# Substitutions in a minibinder against UPF0235 protein JZK55_21320

The target was UPF0235 protein JZK55_21320, from Nitrospirota.

Target sequence: MDLPHIKVKDGIIIQVKVTPRSSKREIAGVEGNIIRIKLTAPPVGGAANEQLIELLSKTLSIKKGNIEIVKGDSSRCKIIKIKGLSEEVLKMRIL

Starting binder sequence: SLELVMEIKAGGKTYYVYANKFQEKKAIEAQIARLKKLAKEQPDNNDAMLFYFAVRALDEILAQ

Backbone model:
Amino acid sequence: MDLPHIKVKDGIIIQVKVTPRSSKREIAGVEGNIIRIKLTAPPVGGAANEQLIELLSKTLSIKKGNIEIVKGDSSRCKIIKIKGLSEEVLKMRIL
Amino acid sequence: SLELVMEIKAGGKTYYVYANKFQEKKAIEAQIARLKKLAKEQPDNNDAMLFYFAVRALDEILAQ
């Protein structure tokens, strides 16, 4: 797996780039060493962030409370900590 | 004693970051200096940001 990330004791920290106001919600793959995520929500009032967490929760089968945006709360480029995520699941379900 | 706290995966390499809140300040500061140098060496800004995130985590340990 060639995706840049940080492994910690309780999970994995990844970077994503979000495109809001897309026609569908999806994890669009890896481009430029970063995970590309399309969201339908507008980038206002935290709606896109909530949709992002929900999409990751569903895709990885990890509770929303274990997914935290640790940097880039108001930016399209975000750093996300996901407790309980393994490199194997990241590779299998996102890459 | 130092404990492994992070593994940064970037550019096909793995970088190991060690810390312990009981450790001498100098050991943690040396790792911060190393991580900042590694961040500057990354060809991609997204990869560099992982190293700066690790620096921030170690700075928080020093601030205790």

All structures and binding effects described here were computed, and none was measured in a laboratory.

## Helix 2 and the pairing of strand 1

Once R56T was introduced, the predicted interaction between binder and target weakened sharply. In the starting design, R56 on the binder's helix 2 only grazed target V70, yet with threonine there the binder had no reliable placement. So light a contact did not explain so large a loss, although a short, beta-branched threonine has less reach than arginine and suits a helix less well. The starting design remained the incumbent, meaning the best design so far.

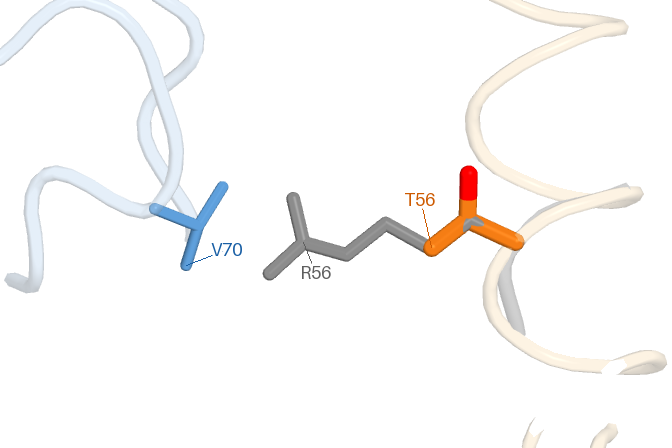
R56T overlaid on the earlier design's pose, with the old side chain in gray, the new one in orange and target V70 in blue. Dashes in these pictures mark polar contacts in a single prediction; only those that persist from model to model count as bonds in the text.

With K9Y and I61L together, the modelled hold of the binder on the target tightened. Binder K9, on strand 1, had formed a backbone-to-backbone hydrogen bond with target H5, rested against that residue and made a salt bridge to target E87. Tyrosine gave up the salt bridge but kept the backbone bond and the packing, and its ring may have been a better partner for the histidine. Binder position 61, on helix 2, had no lasting target contact as either isoleucine or leucine. Neither substitution was tested alone, so the gain belonged to the pair, and both were carried forward in the new incumbent.

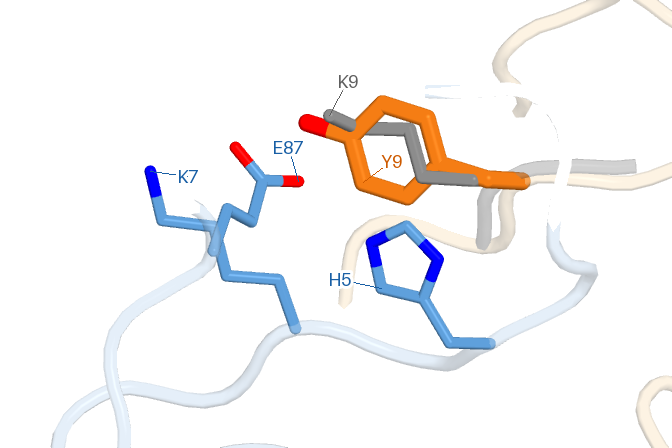
K9Y on the binder, shown with target H5, K7 and E87.

For the design combining I8E and D44A, binding was expected to fall far below that of the incumbent. Binder I8 had lain against target I6, while D44, in a binder loop, had brushed target G32 and N33. The new design could not be positioned with confidence. A charged glutamate against a hydrophobic side chain was a plausible cause, since burying a carboxylate is costly, but the loop substitution could also have contributed. Both were dropped.

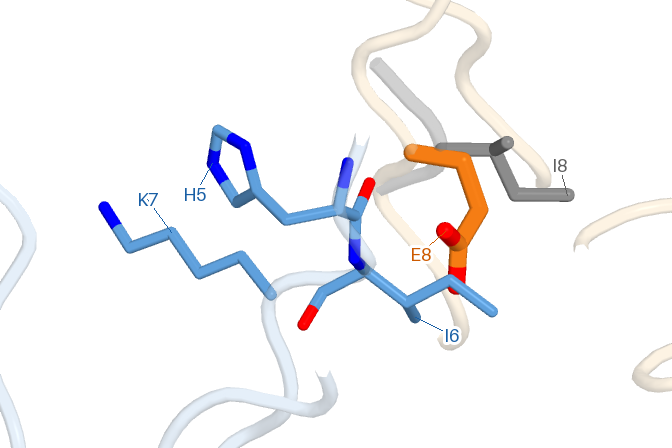
I8E superimposed on the earlier design's pose, beside target H5, I6 and K7.

Carrying E7V, the binder was predicted to attach about as firmly as the incumbent. Valine preserved strand 1's backbone hydrogen bond to target K7 but lost the glutamate's packing against that lysine, and binder M49 also lost its contact with target K71. This suggested that the backbone pairing at binder position 7 mattered more than the side-chain packing. With nothing gained, the incumbent kept E7.

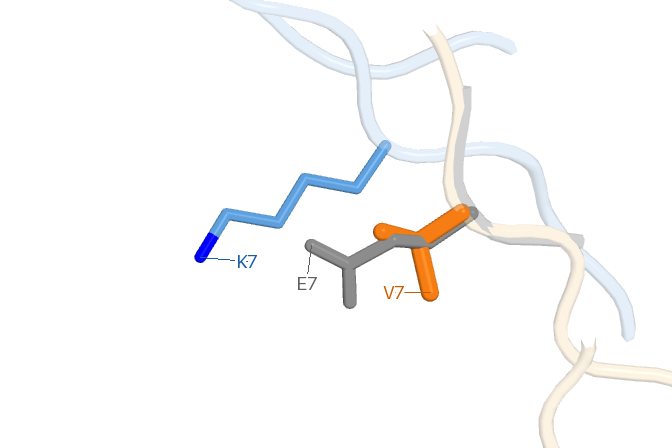
E7V on the binder, next to target K7.

Carrying I8Y, the design was predicted to be a much weaker binder than the incumbent and was set aside. Where isoleucine had fitted against target I6, tyrosine left the binder without a well-defined binding position. This time the substitution stood alone and added no charge, so the likely problem was the bulk of the ring or its polar hydroxyl.

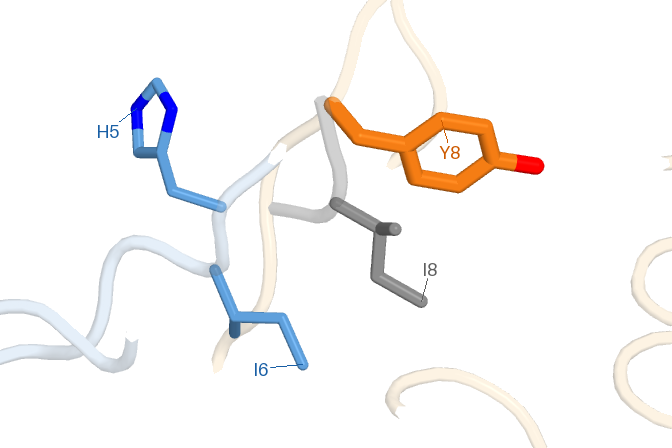
I8Y placed on the earlier design's pose, with target H5 and I6.

## The middle of helix 2 and the neighbouring strand

Once M49L was introduced, the computed interaction persisted essentially unaltered. Methionine on binder helix 2 had leaned on target K71, whereas leucine only skimmed target Q15. The K71 contact had also disappeared without penalty in the E7V design, so it appeared to contribute little. M49 stayed in the incumbent.

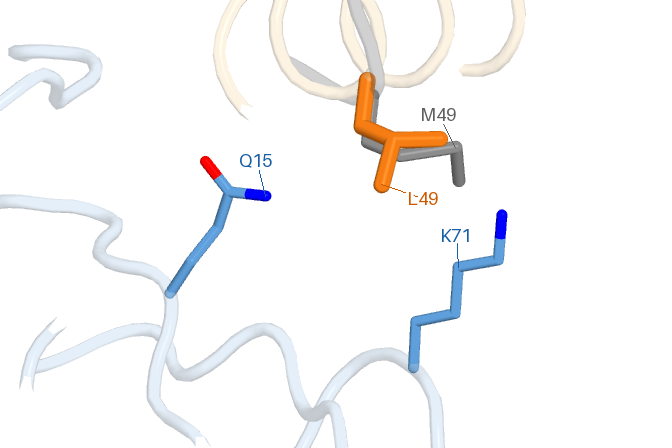
M49L on the binder, with target Q15 and K71.

With Y9R and L50K, the binder's predicted hold loosened greatly. Binder L50 had nestled among target P4, H5, I6 and Q15, and Y9 had paired with target H5. The new design adopted a different pose, in which K50 lay against target M1 and R9 had no consistent partner. A reasonable inference was that the largely nonpolar site around L50 could not accommodate a charge, though the arginine's share of the loss could not be separated out. Neither substitution was kept.

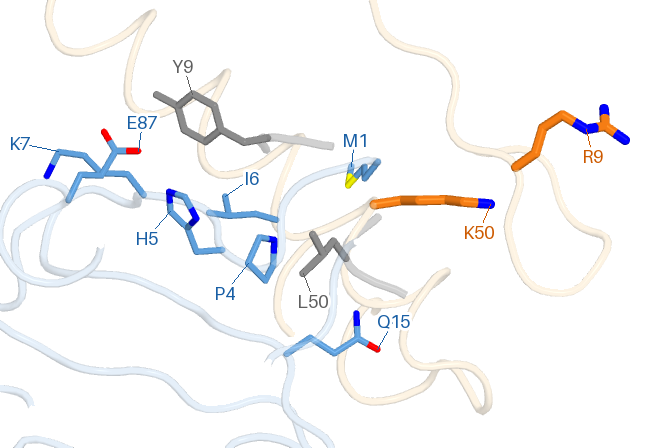
L50K and Y9R, shown with target M1, P4, H5, I6, K7, Q15 and E87.

When I8W and L50A were considered together, binding was expected to decrease steeply relative to the incumbent. Binder I8 and L50 had converged on target I6, one from the strand and one from the helix, and after the change no dependable complex emerged. Tryptophan may have crowded the first site while alanine left a hollow at the second. Whatever their individual effects, enlarging one side chain did not compensate for shrinking the other, and the incumbent stood.

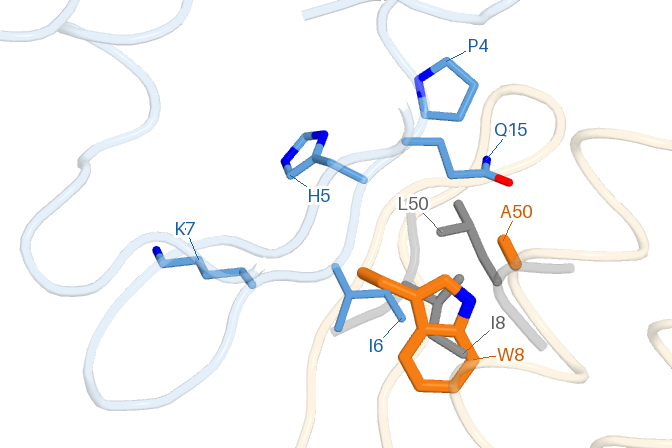
L50A and I8W overlaid on the earlier design's pose, with target P4, H5, I6, K7 and Q15.

Carrying A54G, the binder was predicted to attach more firmly, and this design became the incumbent. Neither alanine nor glycine at this helix 2 position made sustained contact with the target, and the only contact change elsewhere was that binder D47 no longer rested on target P4. The contacts did not explain the gain. Glycine usually destabilizes a helix, but removing the methyl group might have let the neighbouring side chains settle more favorably.

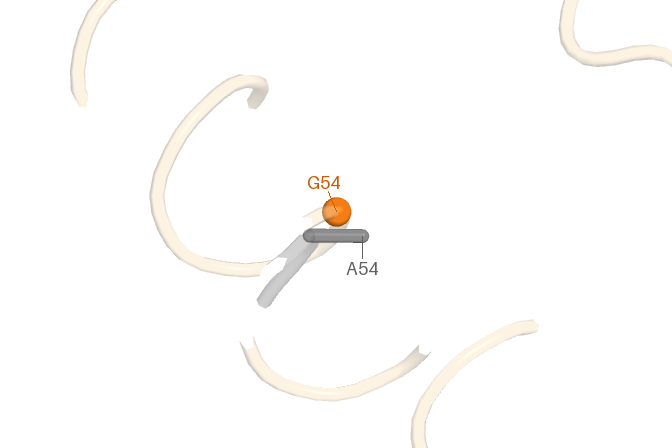
A54G on the binder, with no target residue near enough to be drawn.

Carrying L50Q, the design was expected to be a far weaker binder than the new incumbent and was discarded. The leucine's packing against target P4, H5, I6 and Q15 gave way to a complex with no trustworthy arrangement. This design isolated binder position 50, which had previously changed only alongside other residues. Glutamine is close to leucine in size but polar, so the result pointed to a need for hydrophobic character there.

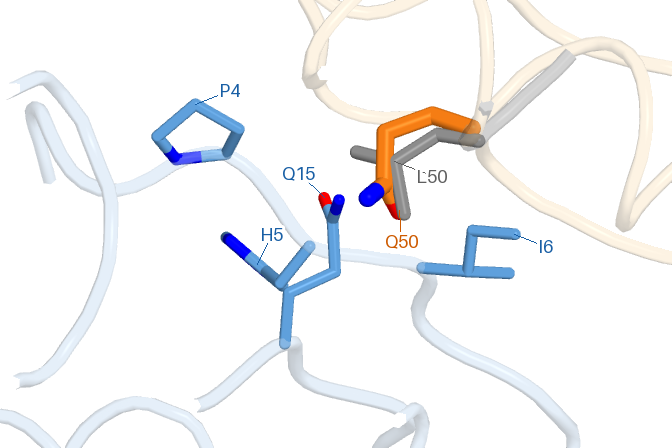
L50Q superimposed on the earlier design's pose, among target P4, H5, I6 and Q15.

Once G54Y and R56D were introduced, the modelled interaction weakened drastically. In this incumbent, binder R56 donated a hydrogen bond to the backbone of target V70, while G54 had no stable target contact. After the substitutions, the binder's placement was uncertain. An aspartate carboxylate could not donate that bond, and tyrosine added bulk where even alanine had been less favorable than glycine. Either could have been responsible, and neither was retained.

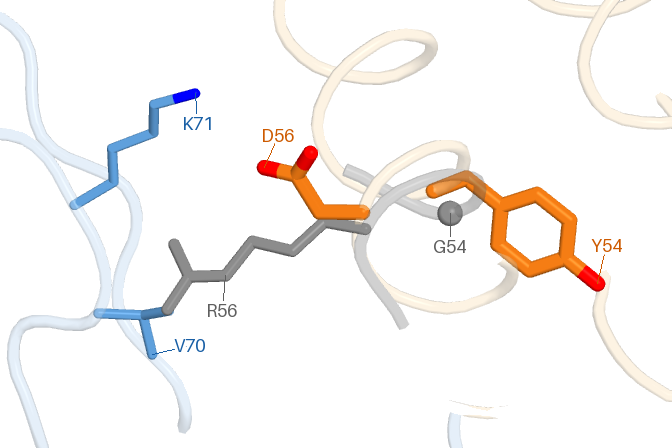
G54Y and R56D on the binder, with target V70 and K71.

With E7Q and L50W, the computed hold on the target loosened. Binder Q7 kept the backbone bond and packing with target K7. W50 kept the leucine's partners and also reached target I13 and I14, while binder M49 picked up target I79. However, binder N46 lost its hydrogen bonds to target Q15 and the backbone of target G32. The large indole may have displaced that end of helix 2, trading polar anchoring for extra packing, although an effect of E7Q could not be excluded. The incumbent was unchanged.

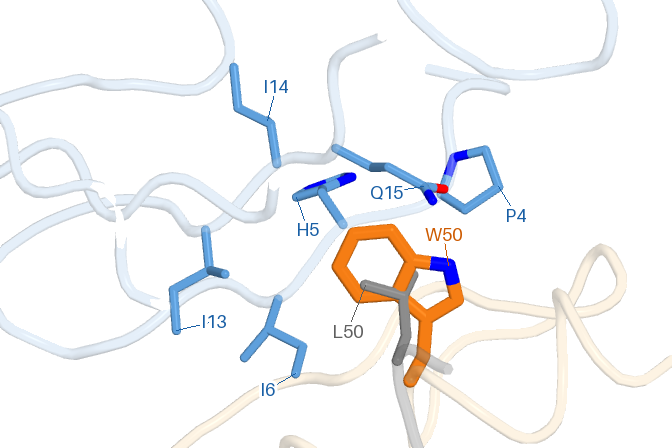
L50W on the binder, surrounded by target P4, H5, I6, I13, I14 and Q15.

## Strand 1 side chains and the patch around target I13

For the E7K design, binding was expected to decrease relative to the incumbent, so E7 stayed. The new lysine retained the backbone bond and packing with target K7 and added a salt bridge to target E87. Binder D47 also gained a hydrogen bond and packing with target N33. These additions did not account for a loss. One possibility was repulsion between the binder's new lysine and target K7, which would fit the earlier tolerance of a neutral valine.

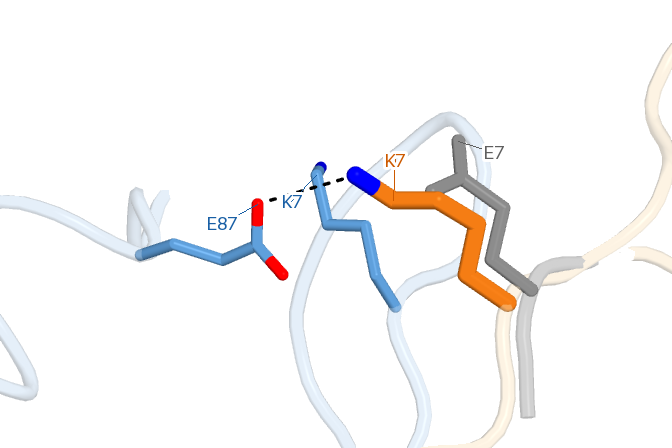
E7K on the binder, with target K7 and E87.

Carrying Y9N and F53H, the binder was predicted to attach less firmly, and the pair was not kept. N9 preserved the backbone pairing and packing with target H5 and added a hydrogen bond to it, but lost the bond that Y9 made to target E87 in this incumbent. On helix 2, F53 had covered target I6, I13, V70 and I79, and the smaller, more polar histidine no longer reached V70.

Elsewhere, binder N46 and R56 lost their bonds to the backbones of target G32 and V70, respectively, and binder E7 came close to the like-charged target E87. New hydrogen bonds from binder G11 and Q42 to target N33 apparently did not compensate. Poorer hydrophobic coverage was a plausible cause, but neither substitution could be singled out.

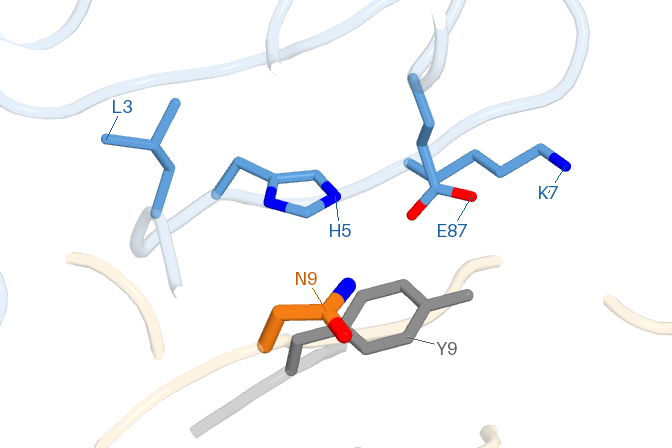
Y9N on the binder, shown with target L3, H5, K7 and E87.

Carrying V5D, the design was predicted to be a much stronger binder and replaced the incumbent. Valine on binder strand 1 had made only glancing contact with target V8, and aspartate lightly touched target K7, V8 and K9. Farther away, binder D44 gained a hydrogen bond and packing with target N33, and binder D47 also hydrogen-bonded to N33. D5 formed no defined salt bridge, so the benefit may have come from general attraction to the target's nearby lysines, together with better seating against the N33 loop.

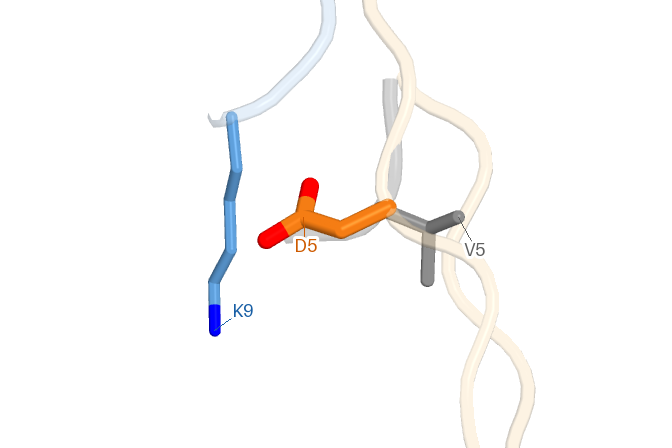
V5D on the binder, near target K9.

Once F53R was introduced, the predicted interaction weakened. Arginine still lay against target I6 and V70 and added a hydrogen bond to the V70 backbone, but it let go of target I13 and I79. Binder M6 and M49 gained packing with target V8 and K71, respectively, while binder D44 lost its packing and D47 its hydrogen bond with target N33. This hydrophobic patch seemed to prefer a broad nonpolar ring to a flexible charged chain, consistent with the design containing F53H. The incumbent kept F53.

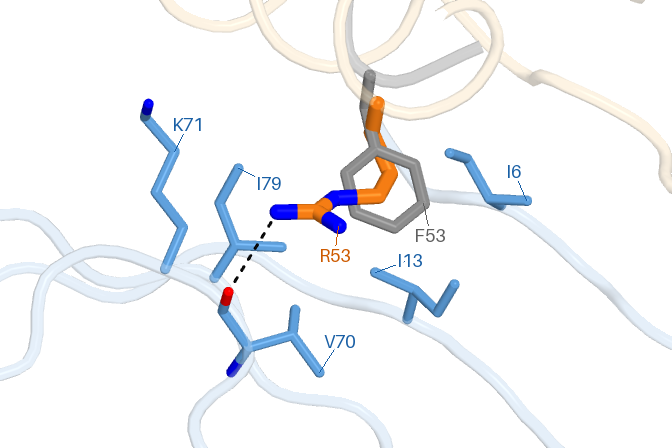
F53R on the binder, with target I6, I13, V70, K71 and I79.

With I8F, the modelled hold on the target loosened severely, and isoleucine was retained. Phenylalanine still contacted target I6, but binder E7 lost its packing against target K7, and binder D44 and D47 lost their hydrogen bonds to target N33. Being hydrophobic was evidently not enough at binder position 8. The ring probably took up too much room and shifted the surrounding interface, which also fitted the tyrosine and tryptophan designs.

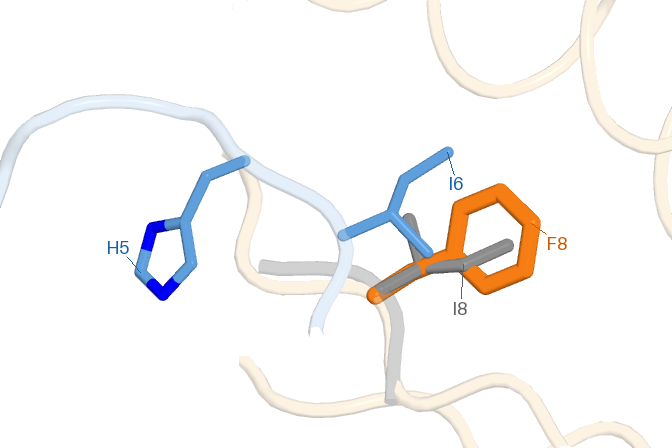
I8F on the binder, beside target H5 and I6.

## The interface as a whole

The best design overall carried V5D, K9Y, A54G and I61L, and its predicted binding was far better than that of the starting design.

Final binder sequence: SLELDMEIYAGGKTYYVYANKFQEKKAIEAQIARLKKLAKEQPDNNDAMLFYFGVRALDELLAQ

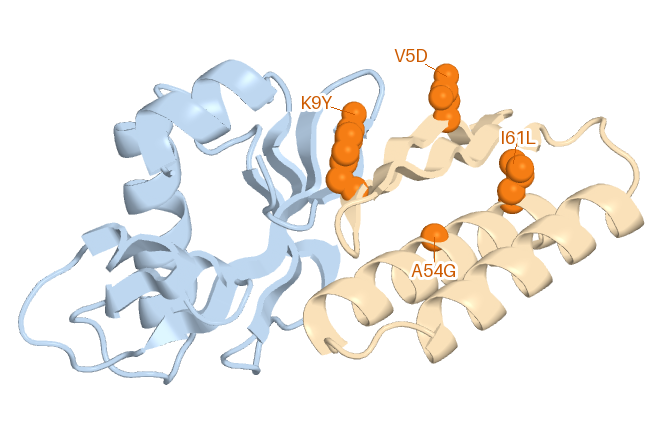
The whole final complex, with the target in pale blue, the binder in pale orange and the side chains that differ from the start as orange spheres.

The predictions favored a binder that paired the backbone of its positions 7 and 9 with target K7 and H5, and enclosed target I6 with the hydrophobic side chains of M6, I8, L50 and F53. Fit seemed to matter as much as hydrophobicity. The preferred binder residues were a compact, branched isoleucine at 8, a medium-sized leucine at 50, and a nonpolar ring at 53 that extended over target I13, V70 and I79.

Around that core, the predictions favored an acidic residue at binder position 5 near the target's lysines, and binder E3 also formed a salt bridge with target K9 in the best design. Polar binder residues D44, N46 and D47 supplied hydrogen bonds to target Q15 and the G32–N33 loop. Glycine was preferred at binder position 54, and Y9 was favored in combination with L61. Arginine at 56 was worth keeping despite its sparse contacts, while E7V and M49L were tolerated.

Designs were predicted to fare worse when they put an aromatic or acidic residue at binder position 8, a polar, charged, very small or very large residue at 50, a polar or charged one at 53, or lysine at 7, though several of those substitutions were seen only in pairs. Added contacts did not by themselves improve predicted binding, particularly when they came at the expense of the hydrophobic fit or the hydrogen bonds around it.